Scientist: The target is an ArnR1-like winged helix-turn-helix domain-containing protein from Archaeoglobales, possibly just one domain of it, and the binder is a nanobody.

Target: MPRKKEGLFDYLDEANVWILKNLKNKKLIYTELMKNSLVSSGAFSTRINQLINLRLVKVEYDQEKRRPFYSLTDTGKRILELLEEIERVHRKVGLGEYRELKEMEKDLKDIM

Starting nanobody: QVQLVESGGGLVQAGGSLRLSCAVSGRTSDLQAMGWFRQAPGKEREFVAGIRRSDGRTYVADSAKGRFTISRDNAKNSVYLQMDSLKPEDTALYYCAAAHVNNEELLRQPGFYEYWGQGTQVTVSS

Here is the predicted structure of the unmutated complex.
Amino acid sequence: MPRKKEGLFDYLDEANVWILKNLKNKKLIYTELMKNSLVSSGAFSTRINQLINLRLVKVEYDQEKRRPFYSLTDTGKRILELLEEIERVHRKVGLGEYRELKEMEKDLKDIM
Amino acid sequence: QVQLVESGGGLVQAGGSLRLSCAVSGRTSDLQAMGWFRQAPGKEREFVAGIRRSDGRTYVADSAKGRFTISRDNAKNSVYLQMDSLKPEDTALYYCAAAHVNNEELLRQPGFYEYWGQGTQVTVSS
Repeated sequence: MPRKKEGLFDYLDEANVWILKNLKNKKLIYTELMKNSLVSSGAFSTRINQLINLRLVKVEYDQEKRRPFYSLTDTGKRILELLEEIERVHRKVGLGEYRELKEMEKDLKDIM
Repeated sequence: QVQLVESGGGLVQAGGSLRLSCAVSGRTSDLQAMGWFRQAPGKEREFVAGIRRSDGRTYVADSAKGRFTISRDNAKNSVYLQMDSLKPEDTALYYCAAAHVNNEELLRQPGFYEYWGQGTQVTVSS
């Protein structure tokens, strides 16, 4: 049977982390956050509600604007900081070098 | 854009039944829930019933429990409110609404529904 999704790391793929990054130091209405996502609108709606259920994102009604706004919780802010640190450490190992090599390999095939 | 159009309202005697319909059109793929609200003159809009898209779970206000049933037909992009054992205090303008959130506590609050229909009048005579 497939493993039940229970933990934080089941939900920290590129698309979900990108949602967290788009909420860094700001709050957004649904449509603005969705427009900047890496996925279809249906997939975005599922993902944002997963992040709300994980308590990394919160939704609050703004009385002045009279609509819901999405923002990071305190936990969401801290998790994003840690993820960015993990990415920074890994950048030195050469994931970028791997992509550069793949692009160079592709370029050589196009000339041939 | 999402458009919601209610129908099925009318005049009915106490103890009677009505079925409200809500046709949903436009970009619907990211809607997570649908709900019915009502507003009587001089009162605030109140939650009646809702249904989540993901699992079809329904939730109903205490005032309507056992009397009202919400359902949906995904093929027709429609949501229904079956209202039985109607009372004069059910008299109100009934609104269909749609939301991008799926949390049940939020879905009982009108502010978290982003799209609204124009409403259909239900009048229950004694």

Where does it sit?

Colleague: Across helices and neighbouring strands. Its CDR1 loop meets the target's Tyr30, Ser41 and Ser45, while CDR3 stretches from Tyr30 and Asn49 to the strands around Val59 and Arg67. Numbering is sequential along each chain. Every structure and effect on binding here comes from computation, not experiment.

Scientist: The binder's Asp30 hydrogen-bonds to the target's Tyr30, Asn102 lies against Asn49, and Glu114 forms a salt bridge with Arg67. Does binding survive D30H, N102S and E114S intact?

Colleague: No, it is predicted to weaken sharply. Ser102 still bonds to Asn49, but His30 loses Tyr30 and Ser114 has no lasting contact. Giving up both acidic side chains probably hurts.

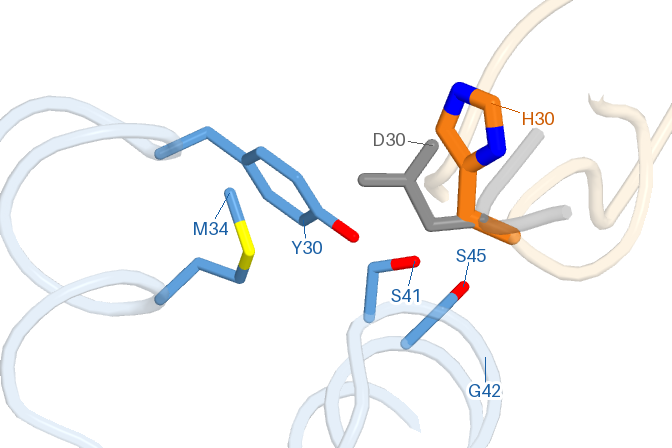
D30H near the target's Tyr30, Ser41 and Ser45, with the old side chain gray, the new one orange and target residues blue. Here and below, any dashes link polar atoms that lie close in one sampled model; the description keeps to bonds found in a majority of the models.

Scientist: The binder's Ala99 has no steady contact, Asn102 meets Asn49, and Phe112 covers the target's Val59, Glu60, Tyr61 and Pro68. Is the A99I, N102P, F112M variant a poorer binder than the starting design?

Colleague: Yes, a poorer one in the prediction. Ile99 makes no contact and Met112 reaches only Val59 and Glu60. Proline has no backbone NH to donate, which may explain the lost bond from position 102 to Asn49.

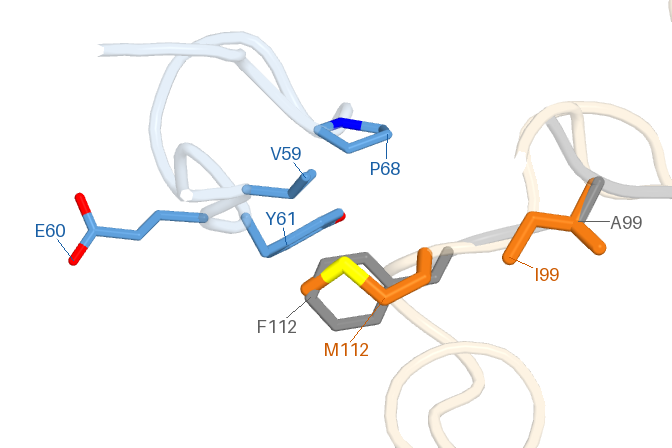
F112M and A99I, with the target's Val59, Glu60, Tyr61 and Pro68.

Scientist: The binder's Ser29 hydrogen-bonds to Ser41, and Leu106 grazes Val59. What are S29H and L106Y likely to do to binding?

Colleague: Likely diminish it. His29 keeps the Ser41 bond, and Tyr106 packs against Val59 and bonds to its backbone. Some packing on the target's Ser41, Ser45 and Tyr61 is lost, but the contacts don't clearly explain the drop.

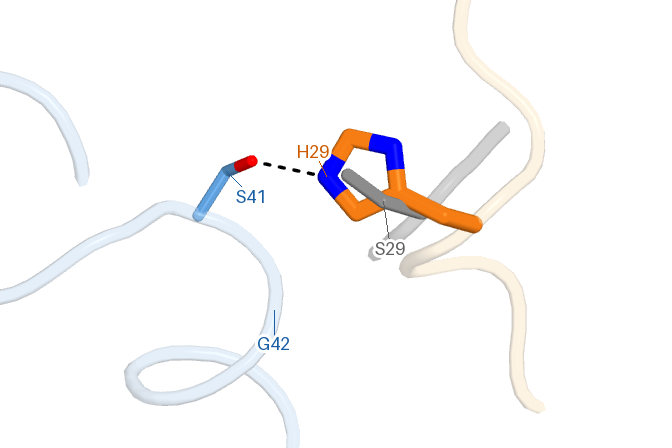
S29H beside the target's Ser41 and Gly42.

Scientist: The binder's His100 rests on the target's Tyr30, its backbone bonds to Asn49 as Asn102's does, and Glu114 pairs with Arg67. Would you expect H100W, N102Y and E114I to help it engage?

Colleague: No, they should hinder engagement severely. No reliable complex emerges. Two larger rings may crowd the helices, and isoleucine cannot form a salt bridge.

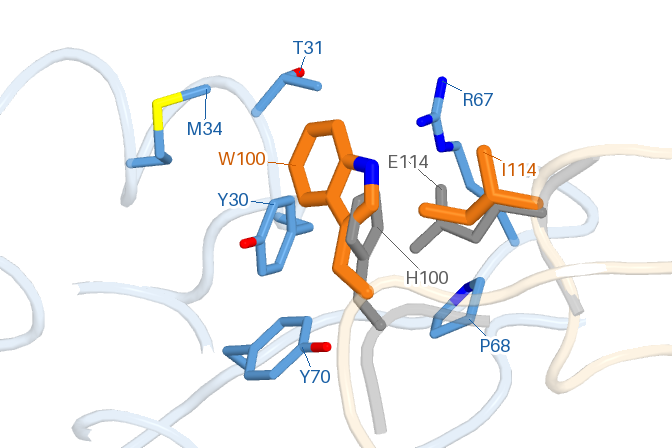
H100W and E114I overlaid on the earlier pose, near the target's Tyr30, Arg67 and Pro68.

Scientist: The binder's Leu106 brushes Val59, and Gly111 brushes Tyr61 and Pro68. Is L106S with G111F an improvement or a regression?

Colleague: A large predicted regression. Ser106 loses contact, and Phe111 settles on the target's Tyr61 while the binder's Phe112 leaves Tyr61 and Pro68. The new ring may simply displace its neighbour.

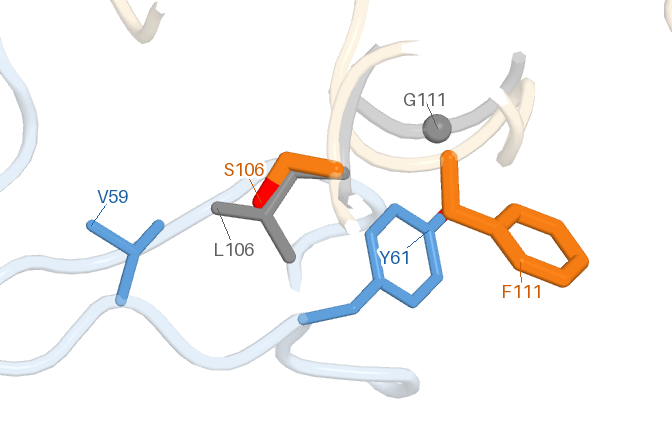
G111F and L106S, with the target's Val59 and Tyr61.

Scientist: The binder's Asp30 and His100 both touch the target's Tyr30, and Asn102 touches Asn49. Does binding hold up under D30L, H100L and N102Q?

Colleague: No, it weakens greatly in the model, with no dependable pose. Leucine side chains cannot hydrogen-bond, so they may suit this polar patch poorly.

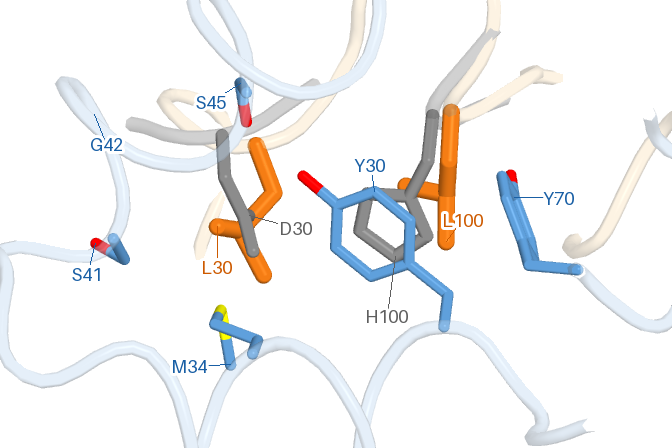
D30L and H100L around the target's Tyr30, Ser41 and Ser45.

Scientist: The binder's Gln32 bonds to Ser45, Ala99 is out of contact, and Phe112 lies across the strands. Is Q32F, A99I and F112M a poorer binder?

Colleague: Yes, it is predicted to be far poorer. Met112 retains most of the strand packing and Ile99 stays off the target, but Phe32 loses Ser45, and the binder's Ser29 loses Ser41. Those serines seem to need polar partners.

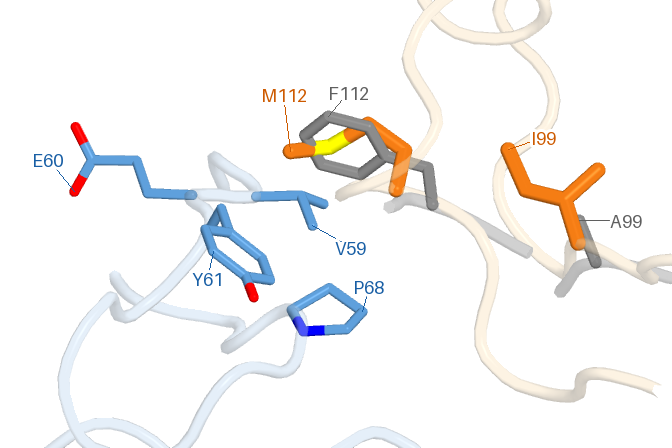
F112M and A99I, shown with the target's Val59, Tyr61 and Pro68.

Scientist: The binder's His100 sits on the target's Tyr30, Leu106 skims Val59, and Glu114 meets Arg67. What are H100L, L106F and E114F likely to do?

Colleague: Likely diminish binding a great deal, and the model cannot place the nanobody with confidence. Hydrophobic bulk presumably cannot stand in for the histidine and the charge pair.

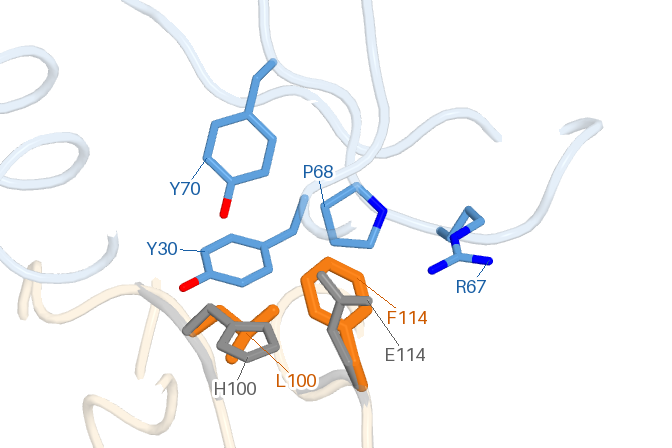
E114F and H100L overlaid on the earlier pose, with the target's Tyr30, Arg67 and Pro68.

Scientist: Would you expect H100D, L106V and F112I to help? The old residues touch the target's Tyr30, Val59 and the Val59 to Tyr61 stretch, respectively.

Colleague: No, they should hinder engagement badly, and the pose is uncertain. Aspartate is polar but has no ring to lay against Tyr30, although any of the three mutations could be responsible.

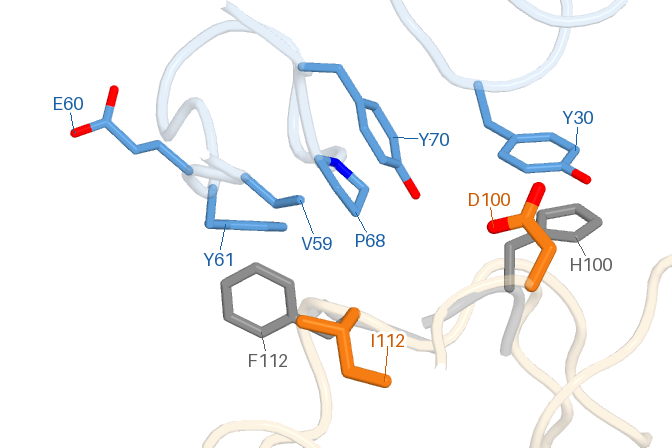
F112I and H100D overlaid on the earlier pose, with the target's Tyr30, Val59 and Tyr61.

Scientist: The binder's Arg27 just reaches Ser41, Asp30 bonds to the target's Tyr30, and Asn102 to Asn49. Are R27N, D30K and N102G an improvement or a regression?

Colleague: A steep regression, as computed. Asn27 still only grazes Ser41, and Gly102 keeps the backbone bond but loses the packing. Lys30 bonds to Ser45 through its backbone and abandons Tyr30, plausibly because lysine cannot accept a hydrogen bond as aspartate does.

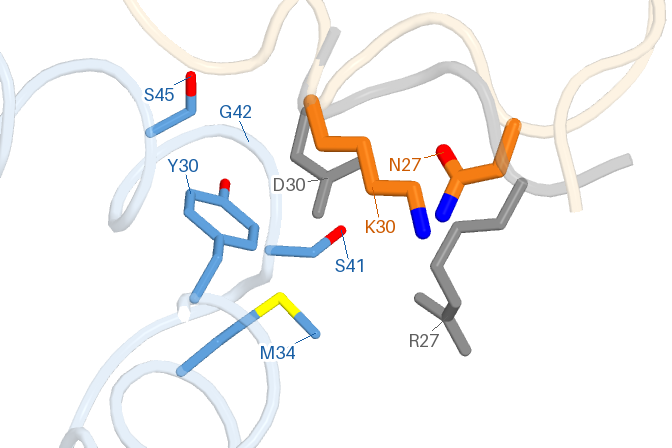
D30K and R27N near the target's Tyr30, Met34 and Ser41.

Scientist: The binder's Val101 and Phe112 both pack against Val59, and Asn102 against Asn49. Does binding survive V101N, N102S and F112V?

Colleague: No, it is expected to weaken drastically. Without a trustworthy pose, there are no contacts to explain why.

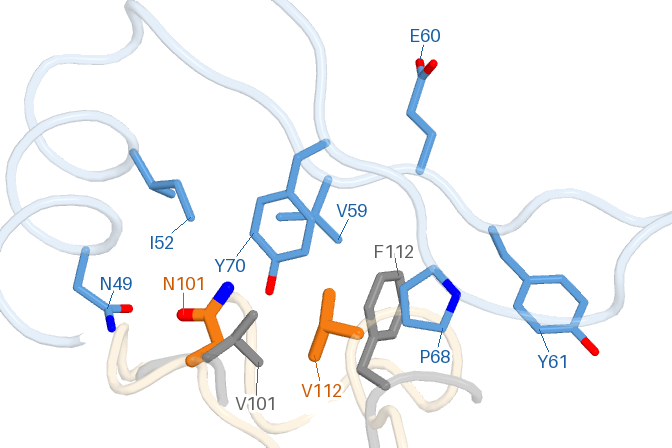
F112V and V101N, with the target's Asn49, Val59 and Tyr61.

Scientist: The binder's Asn103 has no steady partner, Leu106 hardly touches Val59, and Phe112 spans the strands. Is N103L, L106Y and F112G a poorer binder?

Colleague: No, it is a better predicted binder and becomes the current lead. Gly112 gives up nearly all strand contact, but Leu103, Tyr106 and Val101 gather on the target's Ile52, and Tyr106 packs on Val59 and bonds to its backbone. Burying that hydrophobic patch probably outweighs the losses, which include Ser29's bond to the target's Ser41. Tyr106 also appeared in a weaker design, so its company seems to matter.

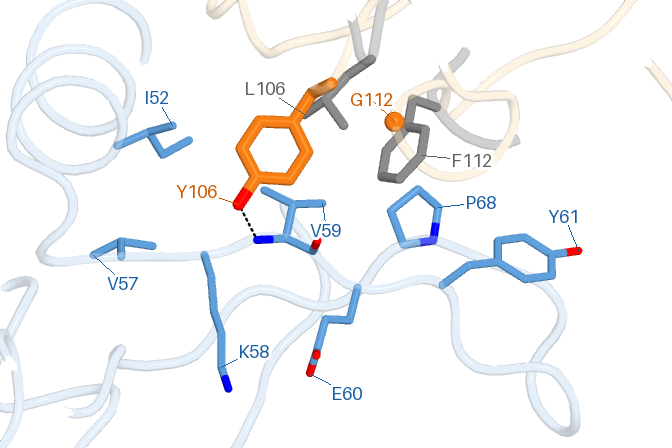
F112G and L106Y, with the target's Ile52, Val59, Tyr61 and Pro68.

Scientist: In the current lead, Ser29 is free and Val101 packs against the target's Ile52 and Tyr70. What are S29H and V101N likely to do?

Colleague: Likely enhance binding, so both carry forward. His29 restores a hydrogen bond to Ser41, and Asn101 shifts to Val59, though Tyr106 loses its bond there. The regained Ser41 bond may be the benefit, since this time there was none to replace.

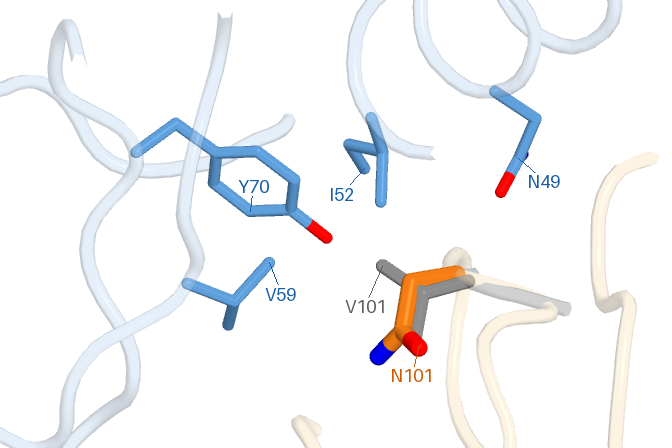
V101N among the target's Asn49, Ile52, Val59 and Tyr70.

Scientist: The binder's Asp30 bonds to the target's Tyr30, Leu103 packs on Ile52 and Arg55, and Tyr106 on Ile52, Lys58 and Val59. Would you expect D30A, L103N and Y106L to help?

Colleague: No, they should hinder engagement greatly, and no convincing pose remains. They remove a hydrogen-bonding group and undo the pair covering Ile52, and either loss could be costly.

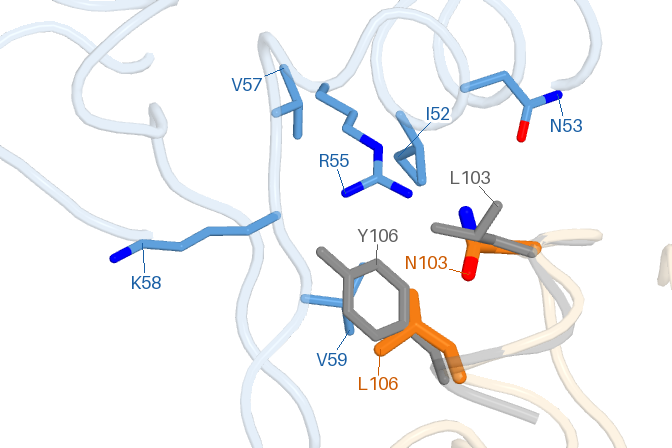
Y106L and L103N near the target's Ile52, Arg55 and Val59.

Scientist: The binder's Asn101 touches Val59, while Ala99 and Gln109 have no steady contact. Are A99I, N101V and Q109T an improvement or a regression?

Colleague: A predicted improvement, and the new current lead. Val101 returns to the target's Ile52 and Tyr70, Tyr106 regains its bond to Val59, and Glu114 pairs with Arg67. Valine plausibly suits that hydrophobic spot. Ile99 and Thr109 stay off the target, so any contribution from them is presumably indirect.

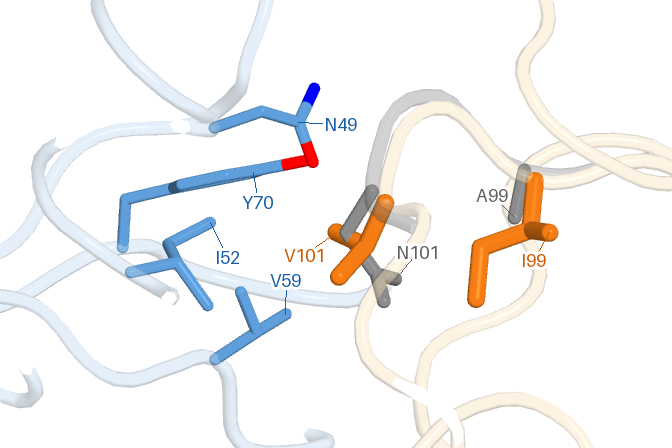
N101V and A99I, with the target's Ile52, Val59 and Tyr70.

Scientist: The binder's Asp30 and His100 still share the target's Tyr30. Does binding come through D30F and H100M intact?

Colleague: No, the prediction is much weaker, with no credible placement. Both replacements are nonpolar, again suggesting that Tyr30 needs more than hydrophobic cover.

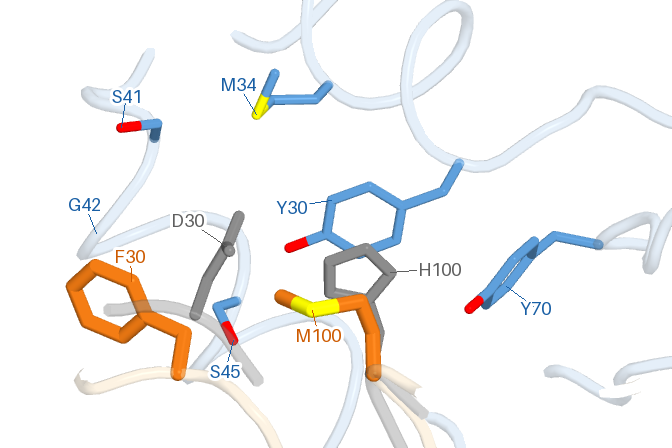
D30F and H100M near the target's Tyr30, Met34 and Ser45.

Scientist: The binder's Leu103 lies on Ile52 and Arg55, Tyr113 grazes Pro68, and Glu114 pairs with Arg67. Is L103Y, Y113L and E114A a poorer binder than the current lead?

Colleague: Yes, far poorer by prediction, and its pose is unresolved. Alanine cannot keep the salt bridge, and tyrosine may be too large at 103.

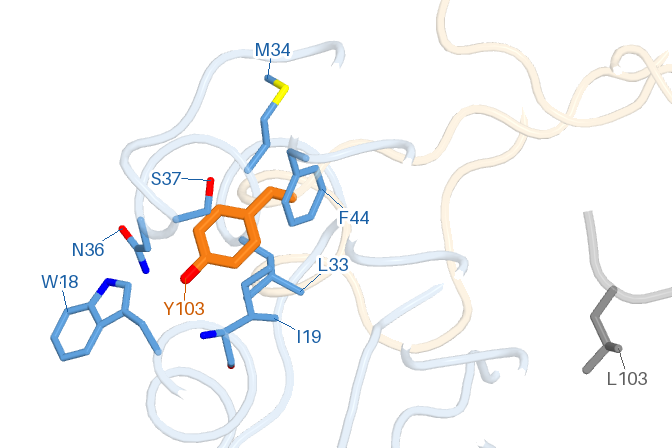
L103Y overlaid on the earlier pose, with the target's Trp18, Leu33, Met34 and Phe44.

Scientist: Which design is best overall?

Colleague: The one carrying S29H, N103L, L106Y, F112G, A99I and Q109T. It has a confidently modelled interface and is predicted to bind far better than the start.

Final nanobody: QVQLVESGGGLVQAGGSLRLSCAVSGRTHDLQAMGWFRQAPGKEREFVAGIRRSDGRTYVADSAKGRFTISRDNAKNSVYLQMDSLKPEDTALYYCAAIHVNLEEYLRTPGGYEYWGQGTQVTVSS

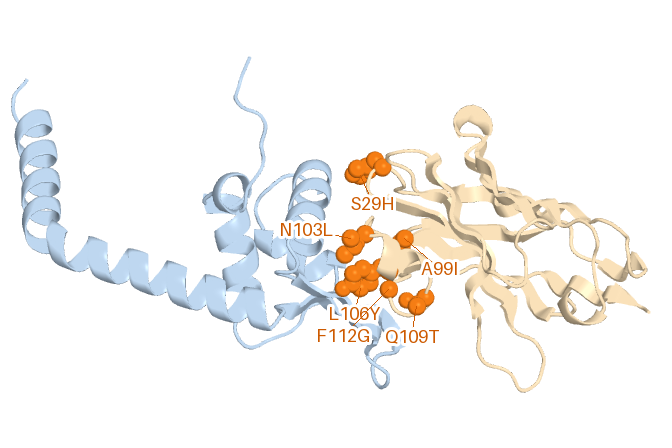
The final complex, with the target pale blue, the binder pale orange and side chains that differ from the start as orange spheres.

Scientist: So what does this target want from a binder?

Colleague: The predictions favor a hydrophobic cluster with polar contacts around it. The binder's Val101, Leu103 and Tyr106 cover the target's Ile52, with Tyr106 also bonding to the Val59 backbone. The binder's Asp30 and His100 hold the target's Tyr30, His29 and Gln32 bond to Ser41 and Ser45, and Asn102 meets Asn49 and Asn53. Glu105 and Glu114 supply negative charges for the target's Arg55 and Arg67. A large side chain at binder position 112 seems dispensable once the cluster forms.

They disfavor replacing the binder's Asp30, His100, Asn102 or Glu114, particularly with hydrophobic bulk. Every design that changed one of these fared worse, although the mutations always came in groups, so no single position is proven essential.